# Fitting a nanobody to the helices and loops of a Pseudovibrio protein

How do you grip a surface that mixes greasy side chains, charged groups and exposed backbone? A binder has to cover the first without leaving the others stripped of water and short of partners. That is the problem posed by our target, a nucleotidyltransferase family protein from Pseudovibrio.

Here is the target: MKRATEEQLVEFLRELVVANPVLTELLATAERLELPDAWIVSGAIYQNVWNALLGYPQGYGIKDYDLIYFDGSDLSWEAEDAVIRRVEAATQAMNIPVEVRNQARVHLWFPERFGTCYPRLSSATQSLEFYASKTHAVAVARTPETGQIKVHAPFGLRAVFEMELVPNYRIDNKATHLEKSARLKRLWPPVKIVDW

And the starting nanobody: QWQLVESGGGLVQAGGSLRLSCTASGFTVRETIMGWYRQTAGNEREWVAFISRDGVTIYADSVKGRFTISRDNAKNTVYLQMNSLKPEDTAVYYCAALKRYTGEYSWGQGTPVTVSS

A model of the two together, with the target as the first chain:
Amino acid sequence: MKRATEEQLVEFLRELVVANPVLTELLATAERLELPDAWIVSGAIYQNVWNALLGYPQGYGIKDYDLIYFDGSDLSWEAEDAVIRRVEAATQAMNIPVEVRNQARVHLWFPERFGTCYPRLSSATQSLEFYASKTHAVAVARTPETGQIKVHAPFGLRAVFEMELVPNYRIDNKATHLEKSARLKRLWPPVKIVDW
Amino acid sequence: QWQLVESGGGLVQAGGSLRLSCTASGFTVRETIMGWYRQTAGNEREWVAFISRDGVTIYADSVKGRFTISRDNAKNTVYLQMNSLKPEDTAVYYCAALKRYTGEYSWGQGTPVTVSS
């Protein structure tokens, strides 16, 4: 028997997303709001895979649903805040916390918060290259014309499906990795933590 | 109403083989993500294998190379072929189906497997 290929893992992830009504409704909401270059990323995606693999209830342990988009036309915090409020209103009935960020403006606030520069991005999914964990760097979106789920995973899906938490060693983020690893290991005990 | 019935469990010597069956009613296994789990007393249920709607198979590390999940769409049945059995494979084995669009699981009753040394 062969190991599943990356293409097969992408297709399996699509099936798991379609099986999740919260993810499908949030994707539909982003489309209805016409958010440019919008994707659901990180925790809501890889933790959904882990819940399926472990037979845990849908939504188990998922704290936040991270929705990113890319709109370079107005980089003000007021424009981003208006999008945040629109998404909050549209997702109120879903009873989930949705975190929304315009990836076109991350370079404007990242230095103030973290004390180091962040590159000016050209797309929402380019941000995944800079995530603290390779495992966290997964994104899904819905193609409006076909309804097909698009997947972007710059480091692949292998670590997600093998339940490995792999740090992105290009980022000096050891303390954050250790803290997040402890929470993830508590909630999903079979997860294998790769040391920093 | 979705129902799953496991069969094929029993007592087997270490190094031996068993084939478990899971027959579904109320839905079509071809259109459903199907899986096998196992549980020992006092422990959490452990994932063993999945088969996707398109036939992609994924296994837990503890069973890779020894276990094979498959299905027969005409019989609406999913199988777990267990080879090179070890005493630590002793467990109750459960078949599960992940409902599309709802995310709910449907579980079978379980079939016990005992591997003697």
């Amino acid at each position: 028997m062969k190991r599943a290929t990356e293409e097969q893992l992408v297709e399996f992830l699509r099936e798991l997303v379609v099986a999740n009504p919260v993810l499908t409704e949030l994707l539909a909401t982003a489309e209805r709001l016409e958010l440019p270059d919008a994707w659901i990323v990180s925790g809501a995606i890889y933790q959904n895979v882990w819940n399926a693999l472990l037979g845990y209830p849908q939504g188990y342990g998922i704290k936040d649903y991270d929705l990113i988009y890319f709109d370079g036309s107005d980089l003000s915090w007021e424009a981003e805040d208006a999008v945040i409020r629109r998404v909050e209103a549209a997702t109120q009935a879903m009873n989930i916390p949705v975190e929304v960020r315009n990836q076109a403006r991350v370079h404007l606030w990242f230095p103030e918060r973290f004390g180091t520069c962040y590159p000016r991005l050209s797309s929402a999914t380019q941000s995944l290259e800079f995530y603290a964990s390779k495992t966290h760097a997964v994104a899904v979106a819905r193609t409006p014309e076909t309804g097909q789920i698009k997947v972007h995973a710059p480091f692949g899906l292998r670590a997600v499906f093998e339940m490995e938490l792999v740090p992105n060693y290009r980022i000096d983020n050891k303390a954050t990795h250790l803290e997040k690893s402890a929470r993830l290991k508590r909630l999903w005990p079979p997860v294998k933590i790769v040391d920093w | 109403q979705w129902q799953l019935v496991e069969s094929g469990g029993g007592l087997v010597q270490a190094g031996g083989s068993l084939r478990l069956s899971c027959t579904a009613s109320g839905f079509t296994v071809r259109e459903t993500i199907m899986g096998w789990y196992r549980q020992t007393a006092g422990n959490e249920r452990e994932w063993v294998a999945f088969i996707s709607r398109d036939g992609v198979t994924i296994y837990a590390d503890s069973v890779k190379g020894r276990f094979t999940i498959s299905r027969d769409n005409a019989k609406n049945t999913v199988y777990l072929q267990m080879n090179s059995l070890k005493p630590e494979d002793t467990a109750v084995y459960y078949c599960a189906a992940l409902k599309r669009y709802t995310g709910e699981y449907s579980w079978g009753q379980g079939t016990p497997v005992t591997v003697s040394s």

Numbering runs sequentially along each chain and follows no antibody scheme. Every structure and outcome here comes from computation, with nothing measured at the bench.

In the starting model, the binder's CDR2 region covers target Phe12 and Glu15, CDR3 reaches target Val18 and Ala19, and the framework meets target Ala52 through Gly55. We compare each variant with the parent sequence, meaning the best design so far.

## Asp54Ser

Think of Asp54Ser as an upgrade to predicted binding. In CDR2, the aspartate holds its negative charge close to target Glu11 and Glu15. Serine is neutral and hydrogen-bonds to Glu15 through both side chain and backbone, so the gain probably comes from trading repulsion for a polar partnership. We carry this swap forward.

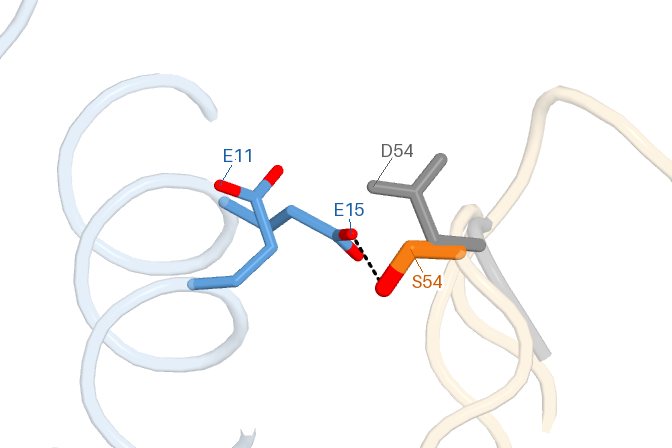
Asp54Ser beside target Glu11 and Glu15, with the old side chain gray, the new one orange and target residues blue. Only one of the repeated predictions is pictured each time, with dashes for its possible hydrogen bonds; a bond that most other predictions lack is treated as absent in the text.

## Tyr105Leu

In the Tyr105Leu variant, predicted recognition of the target is about equal to that of the parent sequence. This CDR3 tyrosine hydrogen-bonds to the backbone of target Ala52 and rests against target Gly55. Leucine keeps only the packing, while contacts elsewhere come and go. The tyrosine's bond seems dispensable, but with no gain, we leave the parent alone.

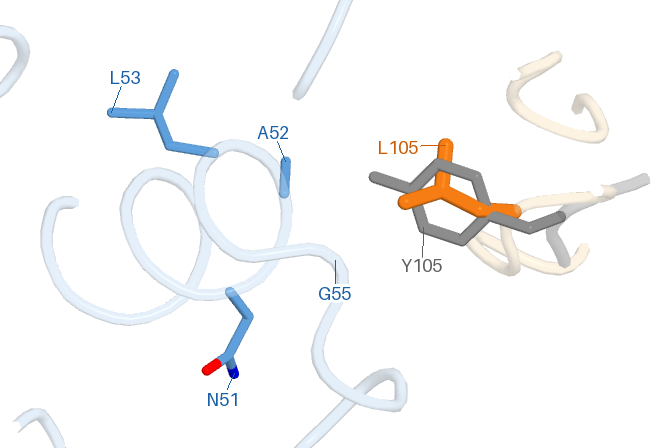
Tyr105Leu with target Asn51, Ala52, Leu53 and Gly55.

## Arg100Tyr

So, the Arg100Tyr variant versus the parent sequence: they are predicted to bind about the same. The CDR3 arginine only grazes target Val18 and Ala19, whereas tyrosine settles against Val18. That extra packing brings no evident benefit, and arginine stays.

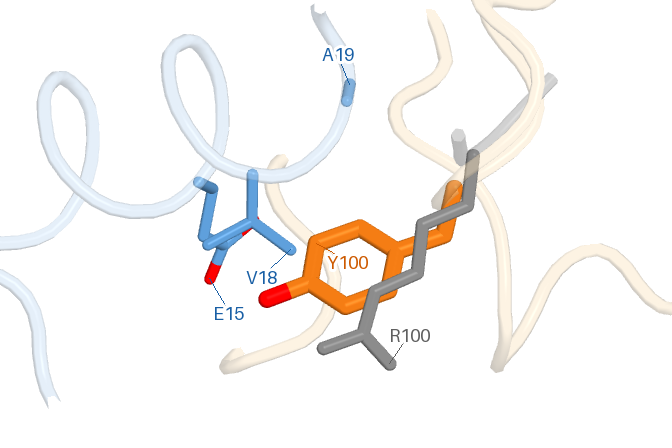
Arg100Tyr with target Glu15, Val18 and Ala19.

## Lys99Arg

Think of Lys99Arg as a neutral swap for predicted binding. Both side chains are long and positive, and from this CDR3 position either one merely brushes target Ala19. Similar chemistry plausibly gives a similar result, and the parent is unchanged.

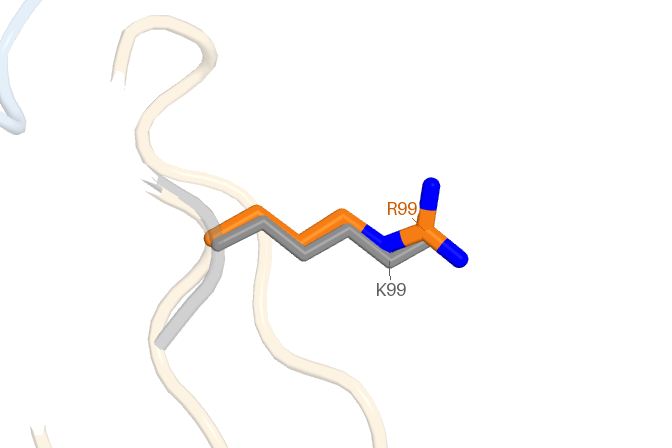
Lys99Arg, with no target residue close enough to draw.

## Tyr105Arg

In the Tyr105Arg variant, modelled recognition improves over the parent sequence. Arginine keeps the hydrogen bond to the backbone of target Ala52, though it gives up the packing on Gly55. Nearby, binder Tyr101 gains a backbone bond to target Val18.

Why might arginine help where leucine makes no difference? Its charged guanidinium group may be a better partner for a backbone carbonyl than tyrosine's hydroxyl is. Arg105 joins Ser54 in the parent.

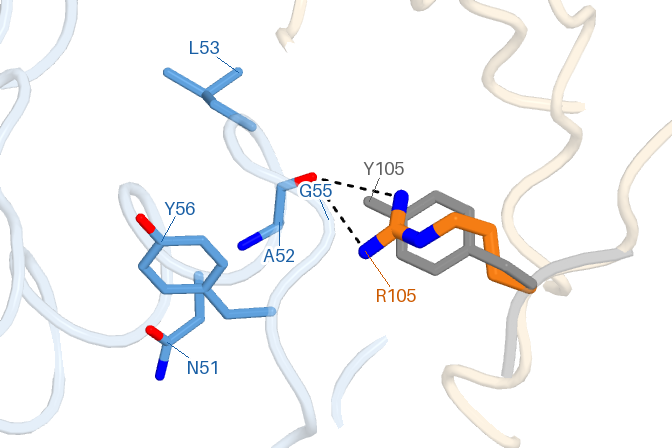
Tyr105Arg with target Asn51, Ala52, Leu53, Gly55 and Tyr56.

## Tyr101Ser + Gly103Ser

So, Tyr101Ser + Gly103Ser versus the parent sequence: the variant is predicted to bind more weakly. In CDR3, position 101 leaves target Val18 for a backbone bond to Ala19 and contact with Pro21. Position 103 loses its own backbone bond to Ala19 and meets target Gln58 instead. The loop appears to settle differently, but we cannot separate the two swaps, and we keep neither.

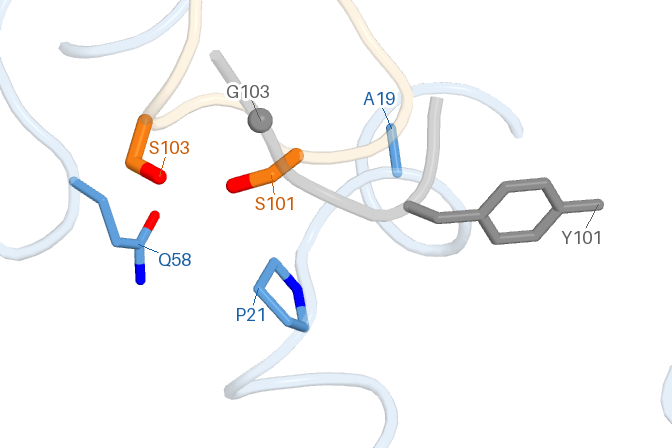
Tyr101Ser + Gly103Ser with target Ala19, Pro21 and Gln58, the old binder laid onto the new pose.

## Lys99Arg + Arg105Leu

Think of Lys99Arg + Arg105Leu as a downgrade to computed binding. Binder position 99 still just skims target Ala19, while Leu105 lies against target Gly55 and cannot replace arginine's hydrogen bond to Ala52. Since Lys99Arg alone is neutral in an earlier parent, losing Arg105 is the likelier cause. The parent stands.

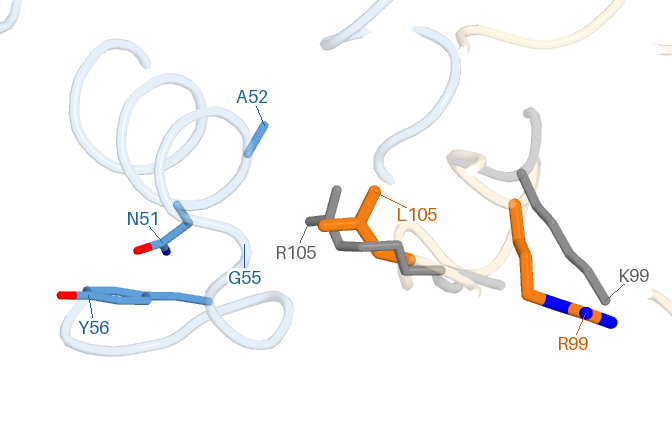
Lys99Arg + Arg105Leu with target Asn51, Ala52, Gly55 and Tyr56.

## Arg30Ser + Val56Ile

In the Arg30Ser + Val56Ile variant, predicted recognition is poorer than in the parent sequence. Position 30, in CDR1, has no lasting target contact either way. In CDR2, isoleucine keeps valine's contacts with target Gln8 and Phe12 and adds Glu11. Elsewhere some contacts form, while binder Tyr101 loses its backbone bond to target Val18. This mixed picture singles out neither swap, and both are set aside.

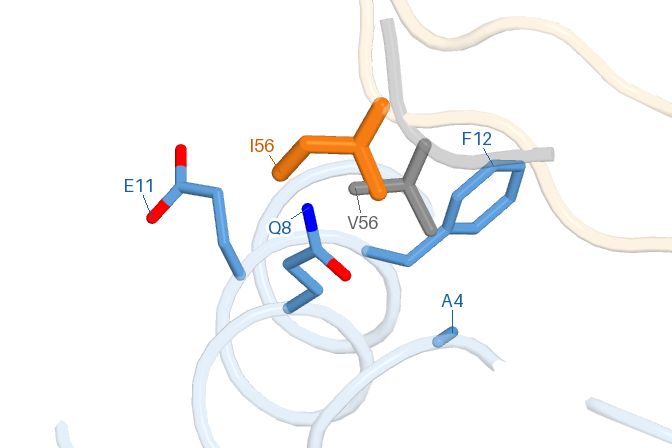
Val56Ile with target Ala4, Gln8, Glu11 and Phe12.

## Leu98Ile

So, Leu98Ile versus the parent sequence: we expect the variant to bind more weakly. Leucine, in CDR3, sits against target Ala19, but isoleucine only grazes target Leu16, Ala19 and Ala52. The two are isomers, so branching nearer the backbone probably spoils the fit. We keep leucine.

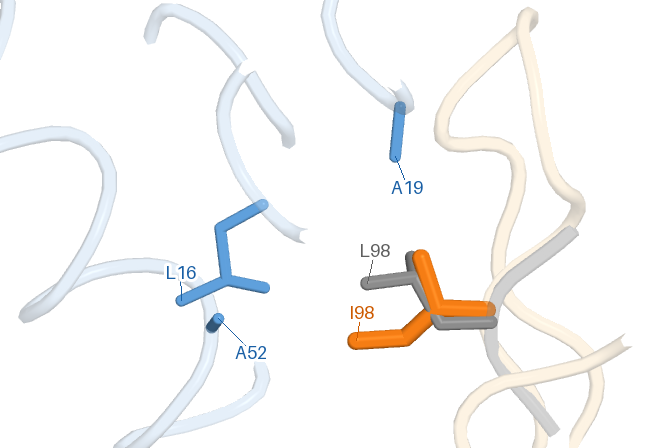
Leu98Ile with target Leu16, Ala19 and Ala52.

## Thr57Leu

Think of Thr57Leu as a step down in predicted binding. Either residue at this CDR2 position hardly reaches target Ala4, so the direct contacts do not explain it. The effect may be indirect: despite gains elsewhere, binder Trp47 and Phe50 lose their packing on target Met163 and Ala52, respectively. Threonine stays.

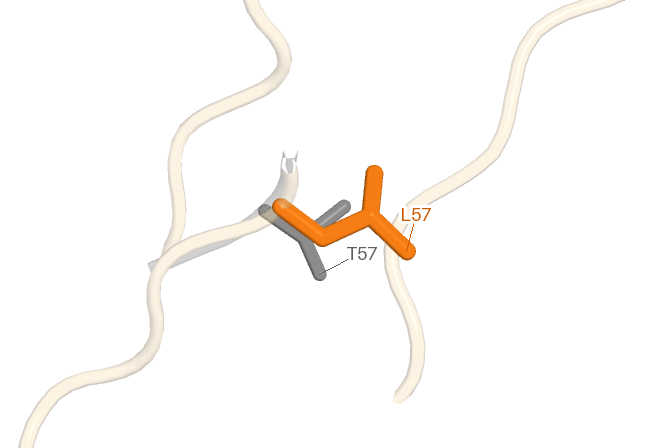
Thr57Leu, with no target residue near enough to show.

## Val56Tyr

In the Val56Tyr variant, modelled recognition is far poorer than in the parent sequence. Valine touches target Gln8 and Phe12; tyrosine touches Gln8 and Glu11. Binder Ile33 also loses Phe12, and binder Tyr37 loses its bond to the backbone of target Leu53. The ring may be too bulky to sit against this helix without disturbing the packing around Phe12. We retain valine.

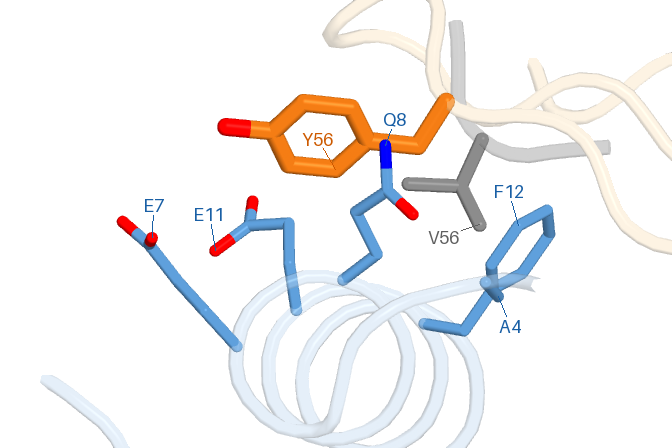
Val56Tyr with target Ala4, Glu7, Gln8, Glu11 and Phe12.

## Gly103His

So, Gly103His versus the parent sequence: the variant is predicted to bind far more weakly. Glycine makes a backbone-to-backbone hydrogen bond with target Ala19. Histidine loses it and leans on target Pro21 and Gln58. A side chain here plausibly obstructs the close approach of CDR3, and glycine stays.

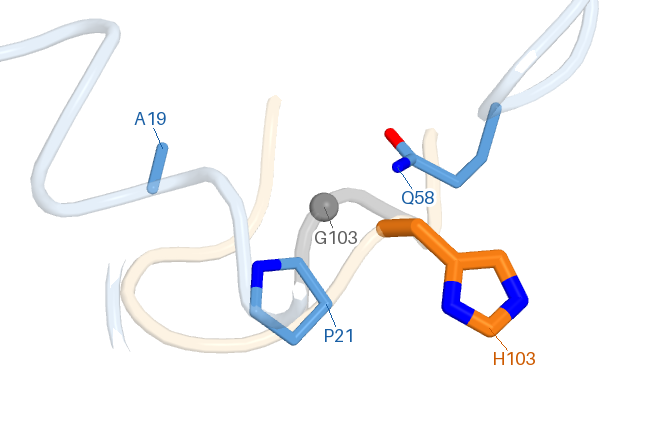
Gly103His with target Ala19, Pro21 and Gln58.

## Thr32Asn + Lys99Asp

Think of Thr32Asn + Lys99Asp as an upgrade to computed binding. Position 32, in CDR1, has no stable target contact before or after, and position 99 still only brushes target Ala19.

The changes lie elsewhere. Binder Ser52 gains a hydrogen bond to target Glu15, binder Arg100 gains a backbone bond to target Ala19, and binder Arg105 now rests on target Gly55, although some other packing is lost. Perhaps the pair reshapes the loops from within. We cannot credit either swap alone, and both enter the parent.

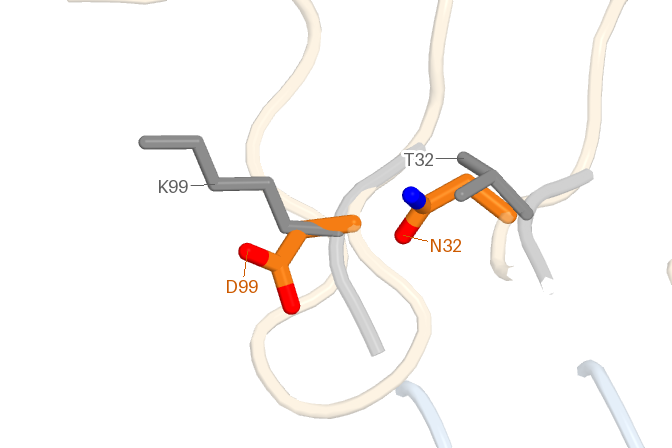
Thr32Asn + Lys99Asp, with no target residue close enough to draw.

## Gly103Asn

In the Gly103Asn variant, predicted recognition falls far below that of the parent sequence. Asparagine preserves glycine's backbone bond to target Ala19 and adds packing on Ala19, Asn20 and Gln58, while binder Tyr101 loses target Val18. Keeping the bond is evidently not enough. Glycine's small size or unusual backbone freedom probably matters too, and we keep it.

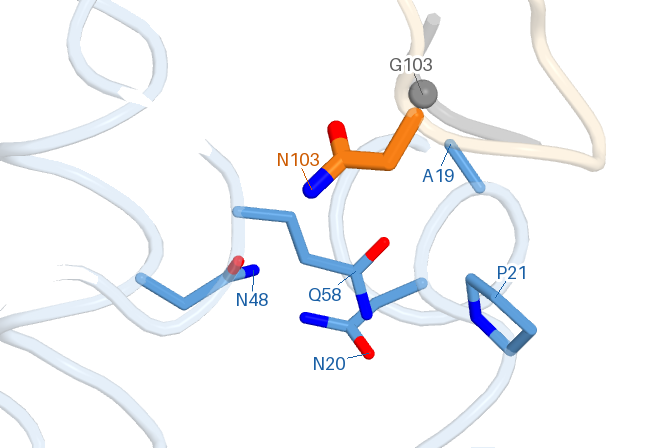
Gly103Asn with target Ala19, Asn20, Pro21, Asn48 and Gln58.

## Arg100Trp + Gly103Thr

So, Arg100Trp + Gly103Thr versus the parent sequence: the variant binds far more weakly in the model. Both positions lose their backbone bonds to target Ala19, and the binder shifts on the target. Tryptophan lies against target Asn20, Ala52 and Gln58, while threonine finds no steady partner. This fits the sensitivity of position 103, though tryptophan may contribute. Neither swap is kept.

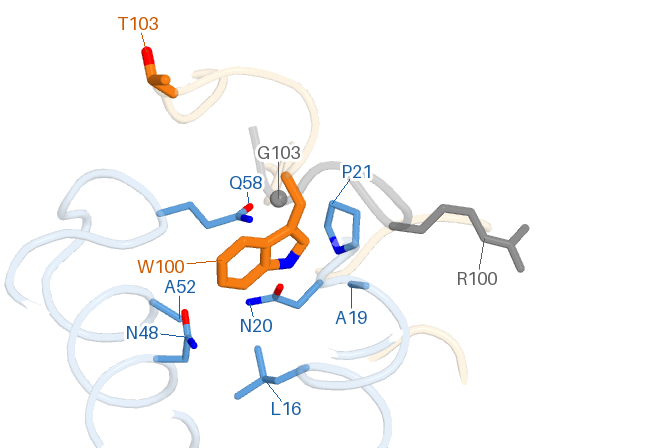
Arg100Trp + Gly103Thr with target residues including Ala19, Asn20, Ala52 and Gln58, the old binder laid onto the new pose.

## Tyr59Arg

Think of Tyr59Arg as roughly neutral for predicted binding. The CDR2 tyrosine rests on target Met1, whereas arginine hydrogen-bonds to the backbone of target Lys2. One contact at the end of the chain seems as good as the other, so the parent keeps tyrosine.

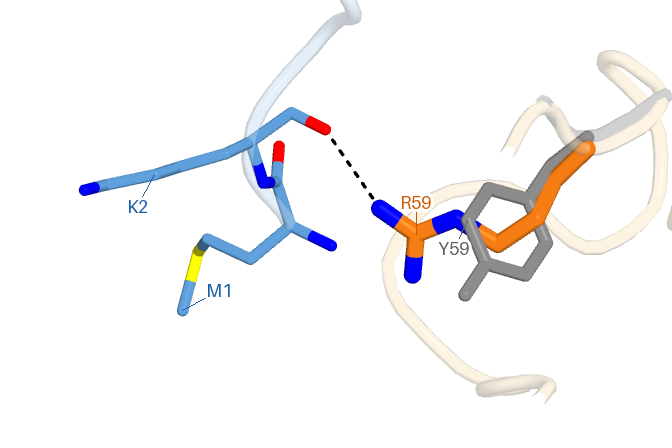
Tyr59Arg with target Met1 and Lys2.

## Asp99Gly

In the Asp99Gly variant, computed recognition is far poorer than in the parent sequence. Both residues scarcely meet target Ala19, so direct contact offers no explanation. Farther away, binder Tyr37 loses its bond to target Leu53, and binder Tyr59 leaves target Met1. Since lysine and arginine are interchangeable here in an earlier parent, side-chain detail may matter less than having one: glycine could leave CDR3 too flexible. Aspartate stays.

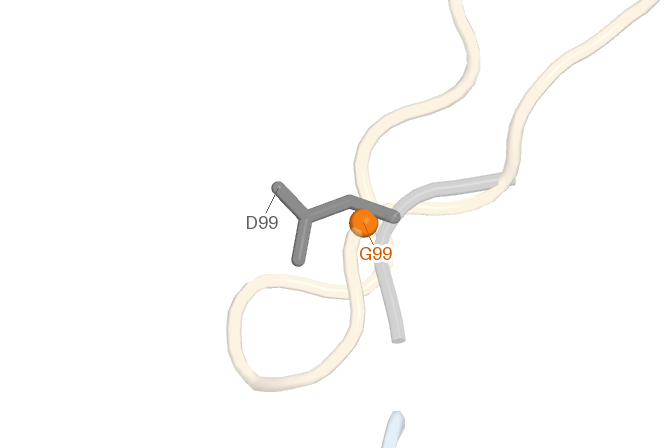
Asp99Gly, with no target residue near enough to show.

## Arg53Asp + Arg105Ala

So, Arg53Asp + Arg105Ala versus the parent sequence: the variant is predicted to bind far more weakly. In CDR2, Asp53 keeps the backbone bond to target Glu15 but replaces arginine's packing with a like charge. In CDR3, Ala105 reaches neither target Ala52 nor Gly55. The salt bridge from binder Asp61 to target Lys192 also disappears. Either swap could be costly, and we take neither.

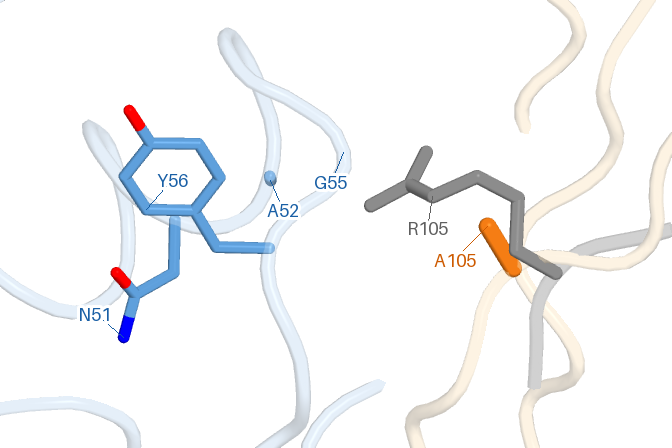
Arg105Ala with target Asn51, Ala52, Gly55 and Tyr56.

## Thr32Asn + Asp54Ser + Lys99Asp + Tyr105Arg

These swaps together give the best design of the series. Its interface is modelled with confidence, and its predicted binding is far better than that of the starting nanobody.

Here is its sequence: QWQLVESGGGLVQAGGSLRLSCTASGFTVRENIMGWYRQTAGNEREWVAFISRSGVTIYADSVKGRFTISRDNAKNTVYLQMNSLKPEDTAVYYCAALDRYTGERSWGQGTPVTVSS

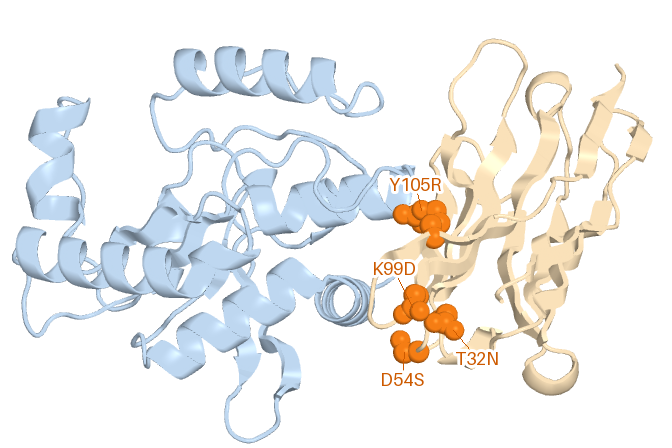
The whole final complex, with the target pale blue, the binder pale orange and side chains that differ from the start as orange spheres.

## What this target wants from a binder

The predictions favor a hydrophobic cover for target Phe12, supplied by binder Ile33, Phe50, Val56 and Ile58, with compact valine preferred to tyrosine at 56. Around target Glu15, they favor hydrogen-bond donors from binder Ser52, Ser54 and the Arg53 backbone. Avoid acidic side chains facing that glutamate.

Along target Ala52 to Gly55, the favored models use binder Tyr37 and Arg105 to bond to the backbone, with Trp47 packing alongside. Binder Asp61 and Lys64 add salt bridges to target Lys192 and Glu162, though no variant tests these framework residues.

Within CDR3, the predictions favor leucine over isoleucine at 98, glycine at 103, and aspartate at 99, accompanied by Asn32 in CDR1. Avoid glycine at 99 and added bulk at 103. In this loop, shape and backbone fit appear to count for more than extra side-chain contact.